Engineer: How does a small helical protein grip a surface where greasy side chains lie among charged and polar ones? That is the problem at this site on a tyrosine specific protein phosphatases domain-containing protein from Gammaproteobacteria.

The target sequence is: MKKPIKCCYWVVPGKVLAGEHPVGVGKLASSENLDALKEAAVTTFIDLTGEPEGLASYASLLDGQAYHRFSITNIATPRSPDITTAILDLIDQQATKEGVVYIHCRGGVGRTGTIIGCWLTRQGFKGANALLQLNKLWLQNPKSAESESPETKQQKDYILSWKENFDESSAIKWVSPSLSFIE

The starting minibinder, 64 residues long, is: QRPTVPELQEIFARYSDEELRQMAAYLRGRLRAAEEVDPDLMDTFVILAIEVRQRARAAARRRQ

In silico complex, binder last:
């Protein structure tokens, strides 16, 4: 799947895209990436940054796209599991609709990776498997040559400990079927 | 070639809750085992995983 900007990765091709801040900081701020994201049919932006970070606001530059801010302190984890759950629910809602969700923090590495890791846990990639699956997807981003996603032990541990109510309420043992429908 | 979301949802409607859980576990296993993420498999799996959760929530509400 073709990427609309360099420092991003498809979580679900054509539906869920993760990456860095679309405009950037200070004198290097540019609308070029934001314009490319709009041209790639991004309809919903999820911004994990906060105002104290001083990143250029881009909400006023949107033309009909939805914008949602769920601030997570830089290099940290969400303050409350309710914040994480709200973000994951929004991604689920958008994954079944036309259009693309773009989720980002400043660099697209730590906070974004934390949320995508939790979303993969929701999809049933438990514990270390969520981190492994995340880092397979992360390879699409050239930043993967320099670090894993997420960056910190605290953020990795947040993913490893993330619990979904569905998994607990389900209490269903996995059974491997032989279904030719999937071929 | 790849089914649309509504087409997948119609296909999934033909299967029981347990059959869909088994299908999701199978696709997840394939995604785990592969060195690269197959985009068509990932797309199909995600829609299936959401359907499985929707059915589990509905079943839980009926028990309350």

Analyst: Every structure and binding effect here is computed and would need checking by experiment. In the starting model, the binder's third helix lies against target Val12, Lys15, Asp92, Trp119 and Gln123. Its second helix reaches target Phe125 and Lys136, and its first two helices also touch the target's tail around Phe181.

Engineer: Explain what Val37Gln does to binding.

Analyst: It greatly impairs predicted binding. Val37, in the binder loop before helix 3, rests against target Leu137. With glutamine, no reliable binding arrangement emerges. A polar amide is probably a poor partner for that leucine, and the starting design remains the current lead.

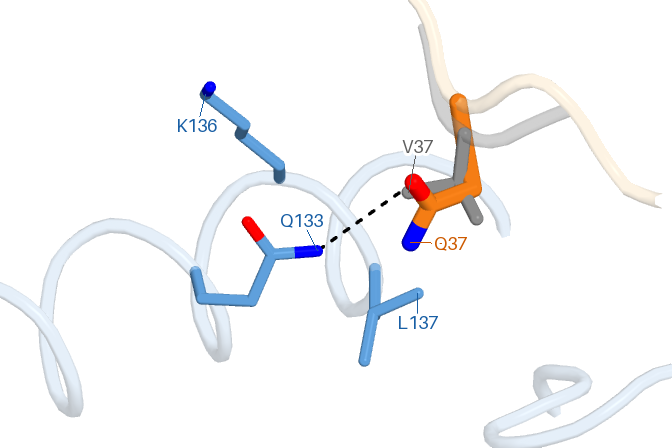
Val37Gln near target Gln133, Lys136 and Leu137, with the old side chain gray, the new one orange and target residues blue. Here and below, any dashes link polar atoms that lie close in one sampled model; some don't hold up in repeat predictions, and the text doesn't count them.

Engineer: I need a binder at least as good as the current lead. Does Phe12Thr clear that bar?

Analyst: No, it is predicted to fall far short. Phe12 in binder helix 1 leans on target Phe181, whereas the threonine variant cannot be placed with confidence. Losing the large ring may cost that aromatic contact, the binder's internal packing, or both.

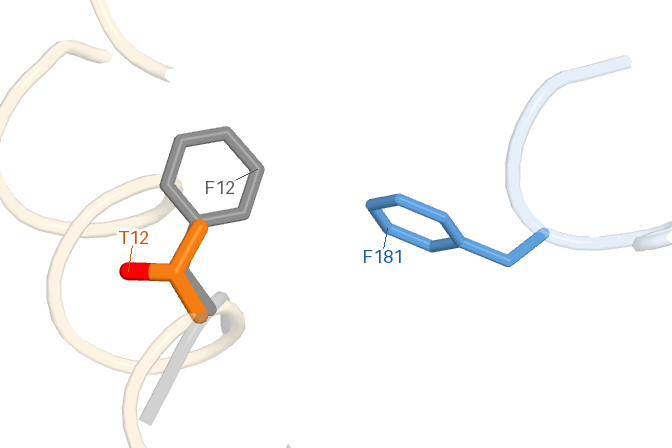
Phe12Thr, laid onto the earlier design's pose, beside target Phe181.

Engineer: What happens to affinity when Phe45Leu is introduced?

Analyst: Predicted affinity falls sharply. Phe45 in binder helix 3 sits against target Gln123 and Phe125, and leucine leaves the docking uncertain. Since leucine is also hydrophobic, the ring's size and flat shape seem to matter.

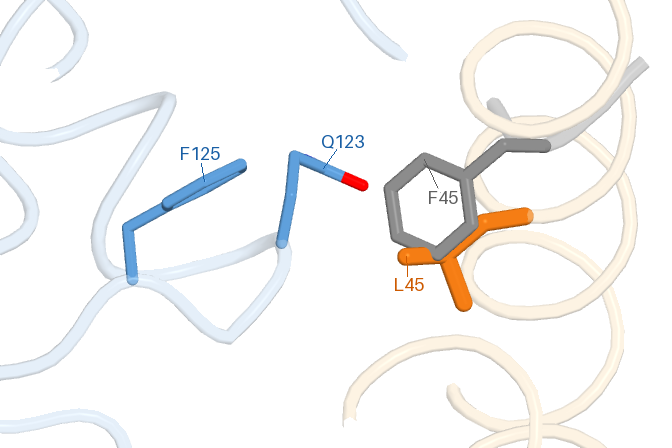
Phe45Leu with target Gln123 and Phe125.

Engineer: What does Leu27Lys do to binding?

Analyst: It greatly enhances predicted binding, and this variant becomes the current lead. Leu27 in binder helix 2 touches target Ile182, while lysine has no lasting target contact, so the contacts don't explain the gain. One possibility is that replacing a greasy side chain with a charged one discourages competing arrangements involving the target's tail.

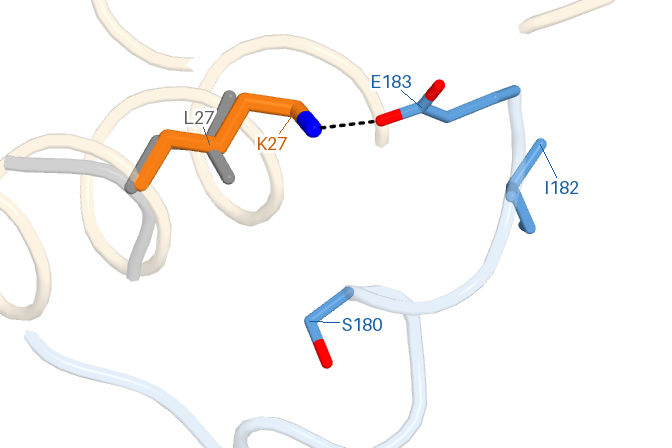
Leu27Lys with target Ser180, Ile182 and Glu183.

Engineer: Does adding Ile47Lys give something at least as good as that new lead?

Analyst: No, the prediction puts it far below. In the current lead, Ile47 of binder helix 3 lies against target Lys15. The lysine variant has no dependable pose, plausibly because it brings two positive charges together.

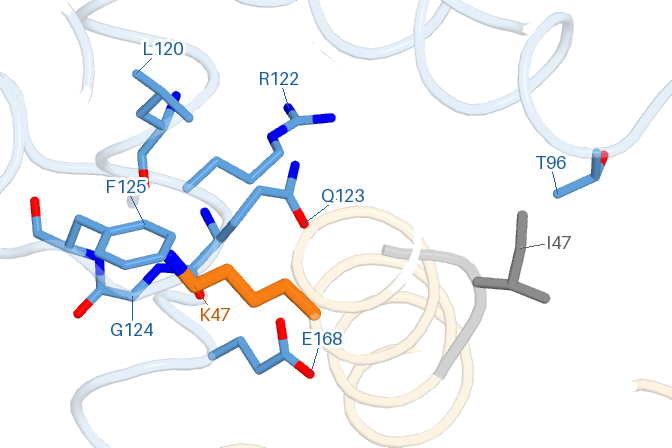
Ile47Lys, laid onto the earlier design's pose, with target residues including Thr96, Arg122, Gln123 and Phe125.

Engineer: How does affinity respond to Gly29Ala?

Analyst: Computed affinity rises, and Ala29 joins Lys27 in the current lead. Neither glycine nor alanine at this position in binder helix 2 keeps a contact with the target. Alanine favors helices more than flexible glycine does, so it may steady the stretch carrying the binder's Arg28, Leu31 and Arg32.

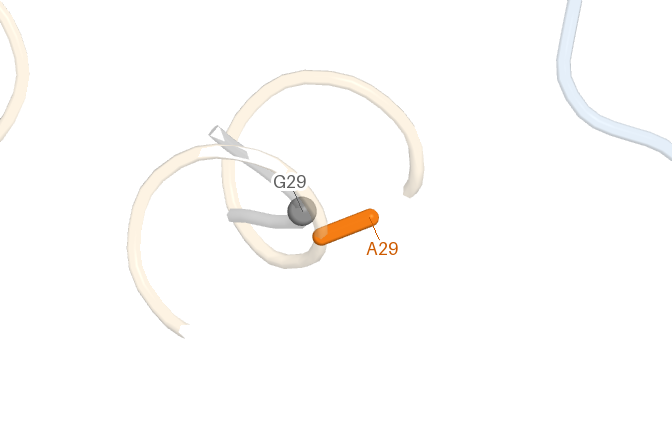
Gly29Ala, with no target residue close enough to be drawn.

Engineer: Explain the effect of Phe45Tyr on binding.

Analyst: It severely impairs modelled binding. Tyrosine keeps the ring's contacts with target Gln123 and Phe125 and adds a hydrogen bond to the Gln123 backbone. Binder Arg53 also gains a contact with target Glu168. However, binder Arg28 loses its own hydrogen bond to the Gln123 backbone. The hydroxyl may displace that partner and be costly to strip of water, so an added hydrogen bond need not be a net gain.

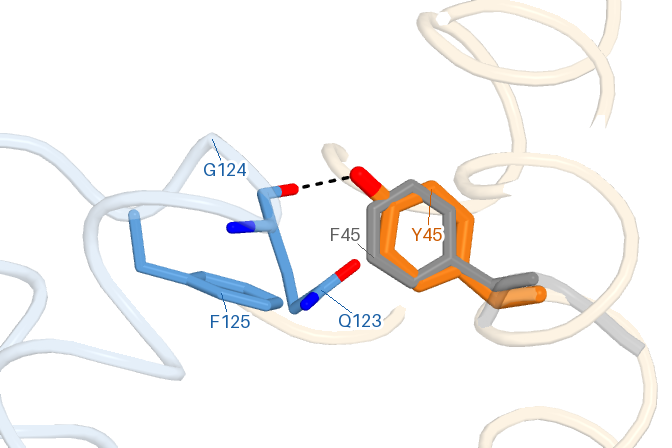
Phe45Tyr with target Gln123, Gly124 and Phe125.

Engineer: Does Leu31Ile at least match the current lead?

Analyst: No, it is expected to be far weaker. Leu31 in binder helix 2 presses on target Phe125 while its backbone hydrogen-bonds to target Lys136. Isoleucine yields no convincing complex. It has the same atoms but branches closer to the backbone, which may spoil the fit or strain the helix.

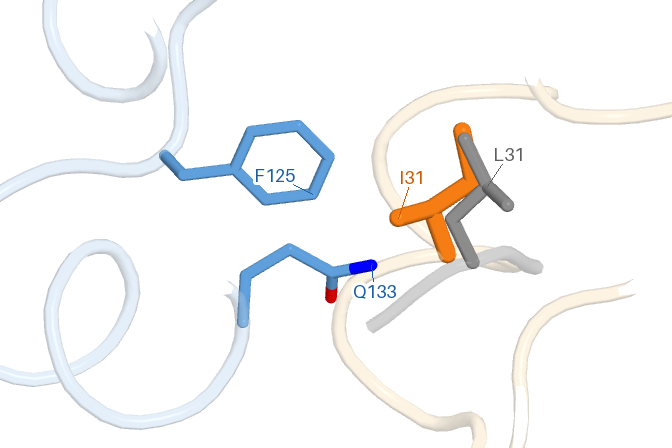
Leu31Ile, laid onto the earlier design's pose, with target Phe125 and Gln133.

Engineer: What happens to affinity with Ile47Val?

Analyst: It drops steeply in the prediction. Valine, one carbon smaller, no longer holds the contact with target Lys15, and binder Arg57 loses its contact with target Phe166. Isoleucine's extra reach may help seat helix 3.

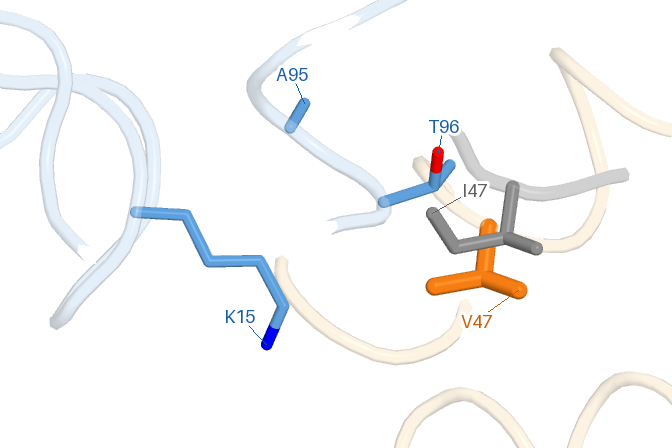
Ile47Val with target Lys15, Ala95 and Thr96.

Engineer: What does the change Tyr15Trp do to binding?

Analyst: It weakens predicted binding considerably. Tyr15, in the binder loop after helix 1, touches target Phe181 in the current lead. With tryptophan, the binder's placement becomes unreliable. The larger double ring may not fit, though there is no trustworthy structure to confirm that.

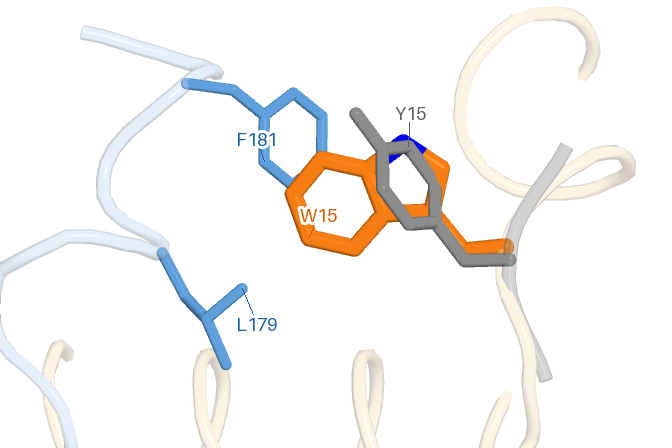
Tyr15Trp, laid onto the earlier design's pose, with target Leu179 and Phe181.

Engineer: Does Ile47Thr clear the bar set by the current lead?

Analyst: No, it is predicted to fall short. Threonine replaces packing against target Lys15 with a hydrogen bond to it, but the binder shifts and its Ala56 loses contact with target Phe166. That bond may partly compensate for the smaller side chain, which would explain why the loss is milder than with valine.

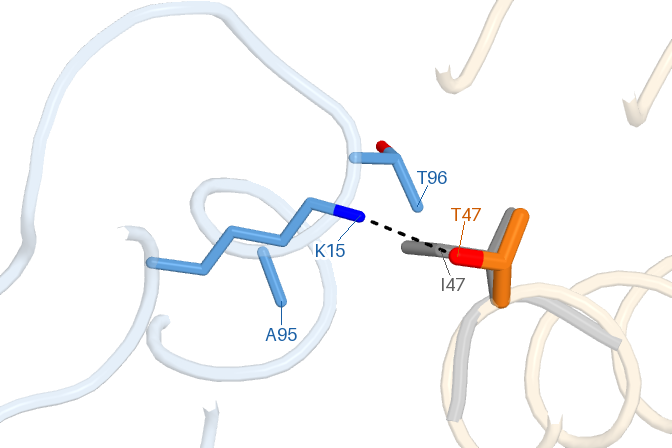
Ile47Thr with target Lys15, Ala95 and Thr96.

Engineer: What happens to affinity when Arg32Glu goes in?

Analyst: Predicted affinity rises, and this step is carried forward with Lys27 and Ala29. Arg32 in binder helix 2 touches target Asn129, and its backbone hydrogen-bonds to target Lys136. Glutamate keeps both interactions, adds a hydrogen bond to Asn129 and lies against target Phe125. Elsewhere, binder Arg28 gains a hydrogen bond to the backbone of target Gly124, and binder Asp43 now touches target Pro13. The shorter side chain, a good hydrogen-bond acceptor, seems to suit the asparagine's amide.

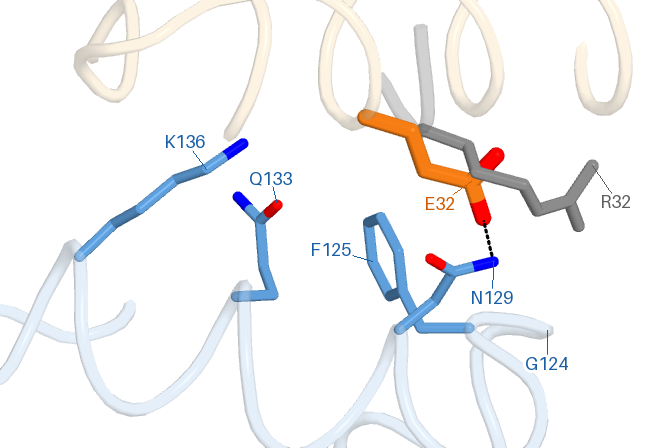
Arg32Glu with target Gly124, Phe125, Asn129, Gln133 and Lys136.

Engineer: Explain what Met42Gln does to binding.

Analyst: It strongly impairs computed binding. Met42 in binder helix 3 nestles against target Val12, whereas glutamine hydrogen-bonds to the backbone of target Val11. The bond from binder Glu32 to target Asn129 disappears, as does the contact from binder Asp43 to target Pro13. A polar bond apparently cannot replace hydrophobic packing here.

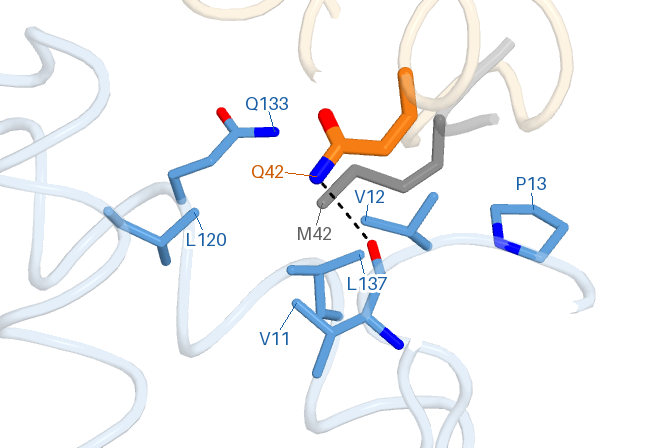
Met42Gln with target residues including Val11, Val12, Pro13 and Leu137.

Engineer: Is the Val46Asp variant at least as good as the current lead?

Analyst: No, its predicted binding is far poorer. Val46 in binder helix 3 fits against target Val12 and Trp119, and aspartate gives no well-defined complex. Burying a negative charge against those nonpolar side chains is probably too costly.

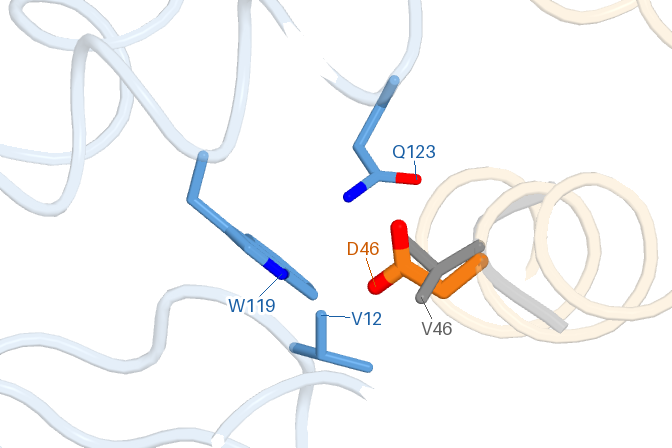
Val46Asp, laid onto the earlier design's pose, with target Val12, Trp119 and Gln123.

Engineer: Where does affinity go with Glu32Trp?

Analyst: Modelled affinity falls a long way. Tryptophan touches target Asn129 and Leu132 and keeps the backbone bond to target Lys136. It gives up the hydrogen bond to Asn129 and the contact with target Phe125, while binder Asp43 parts from target Pro13. Added bulk appears to be worth less than glutamate's specific fit.

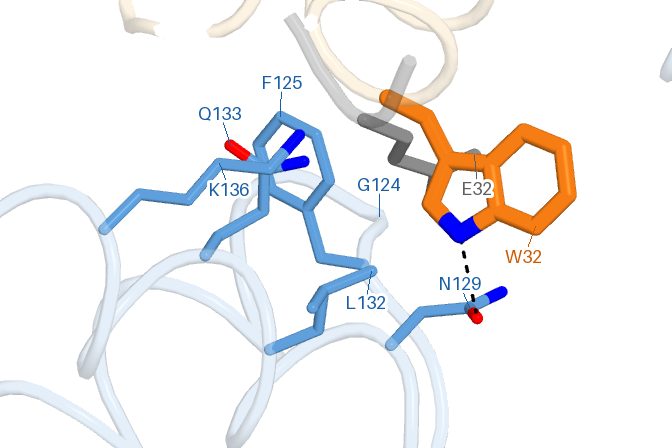
Glu32Trp with target residues including Phe125, Asn129, Leu132 and Lys136.

Engineer: What does Arg63Val do to binding?

Analyst: It leaves predicted binding about the same, so the current lead keeps arginine. This position lies at the far end of binder helix 3, where neither side chain engages the target consistently. That probably explains why even losing a charge matters little.

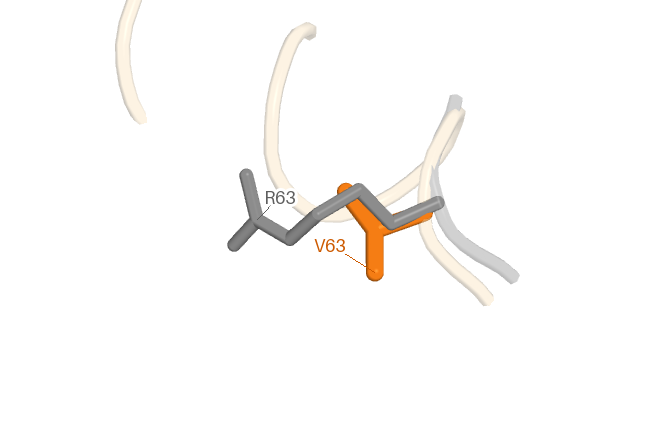
Arg63Val, with the old binder laid onto the new pose and no target residue close enough to be drawn.

Engineer: Which design comes out best overall?

Analyst: The one carrying Leu27Lys, Gly29Ala and Arg32Glu. It is predicted to bind far better than the starting design, and its interface is modelled with confidence.

Its sequence is: QRPTVPELQEIFARYSDEELRQMAAYKRARLEAAEEVDPDLMDTFVILAIEVRQRARAAARRRQ

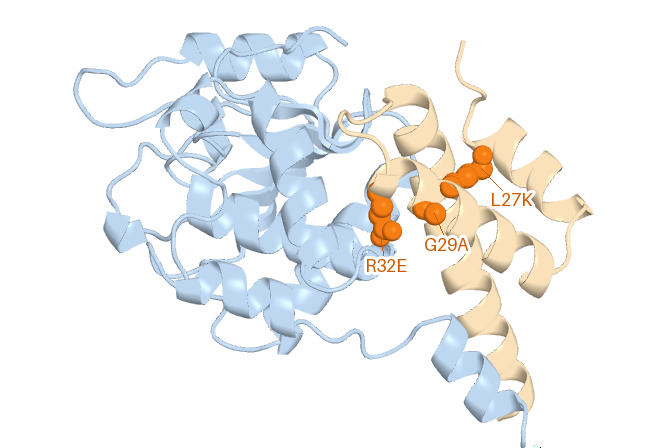
The whole final complex, with the target pale blue, the binder pale orange and the side chains that differ from the start as orange spheres.

Engineer: So what does this target want from a binder?

Analyst: The predictions favor a closely fitted hydrophobic face on binder helix 3: Met42 against target Val12, Phe45 against target Gln123 and Phe125, Val46 against target Val12 and Trp119, and Ile47 along target Lys15. Binder Leu31 and Val37 extend that face to target Phe125 and Leu137. Salt bridges join binder Asp43 to target Lys15 and binder Arg53 to target Asp92, although no step tests them.

On binder helix 2, the predictions favor glutamate at 32, bonding to target Asn129, along with lysine at 27 and helix-friendly alanine at 29, both of which seem to act indirectly. They also favor keeping binder Phe12 and Tyr15, even though neither holds a steady target contact in the final model.

They argue against polar or charged replacements on the hydrophobic face, even those that gain a hydrogen bond, and against tryptophan at binder positions 15 and 32. Seemingly mild swaps deserve equal caution, since Leu31Ile, Phe45Leu, Phe45Tyr and Ile47Val all bring large predicted losses. At those positions, the predictions call for a particular shape as well as a hydrophobic side chain.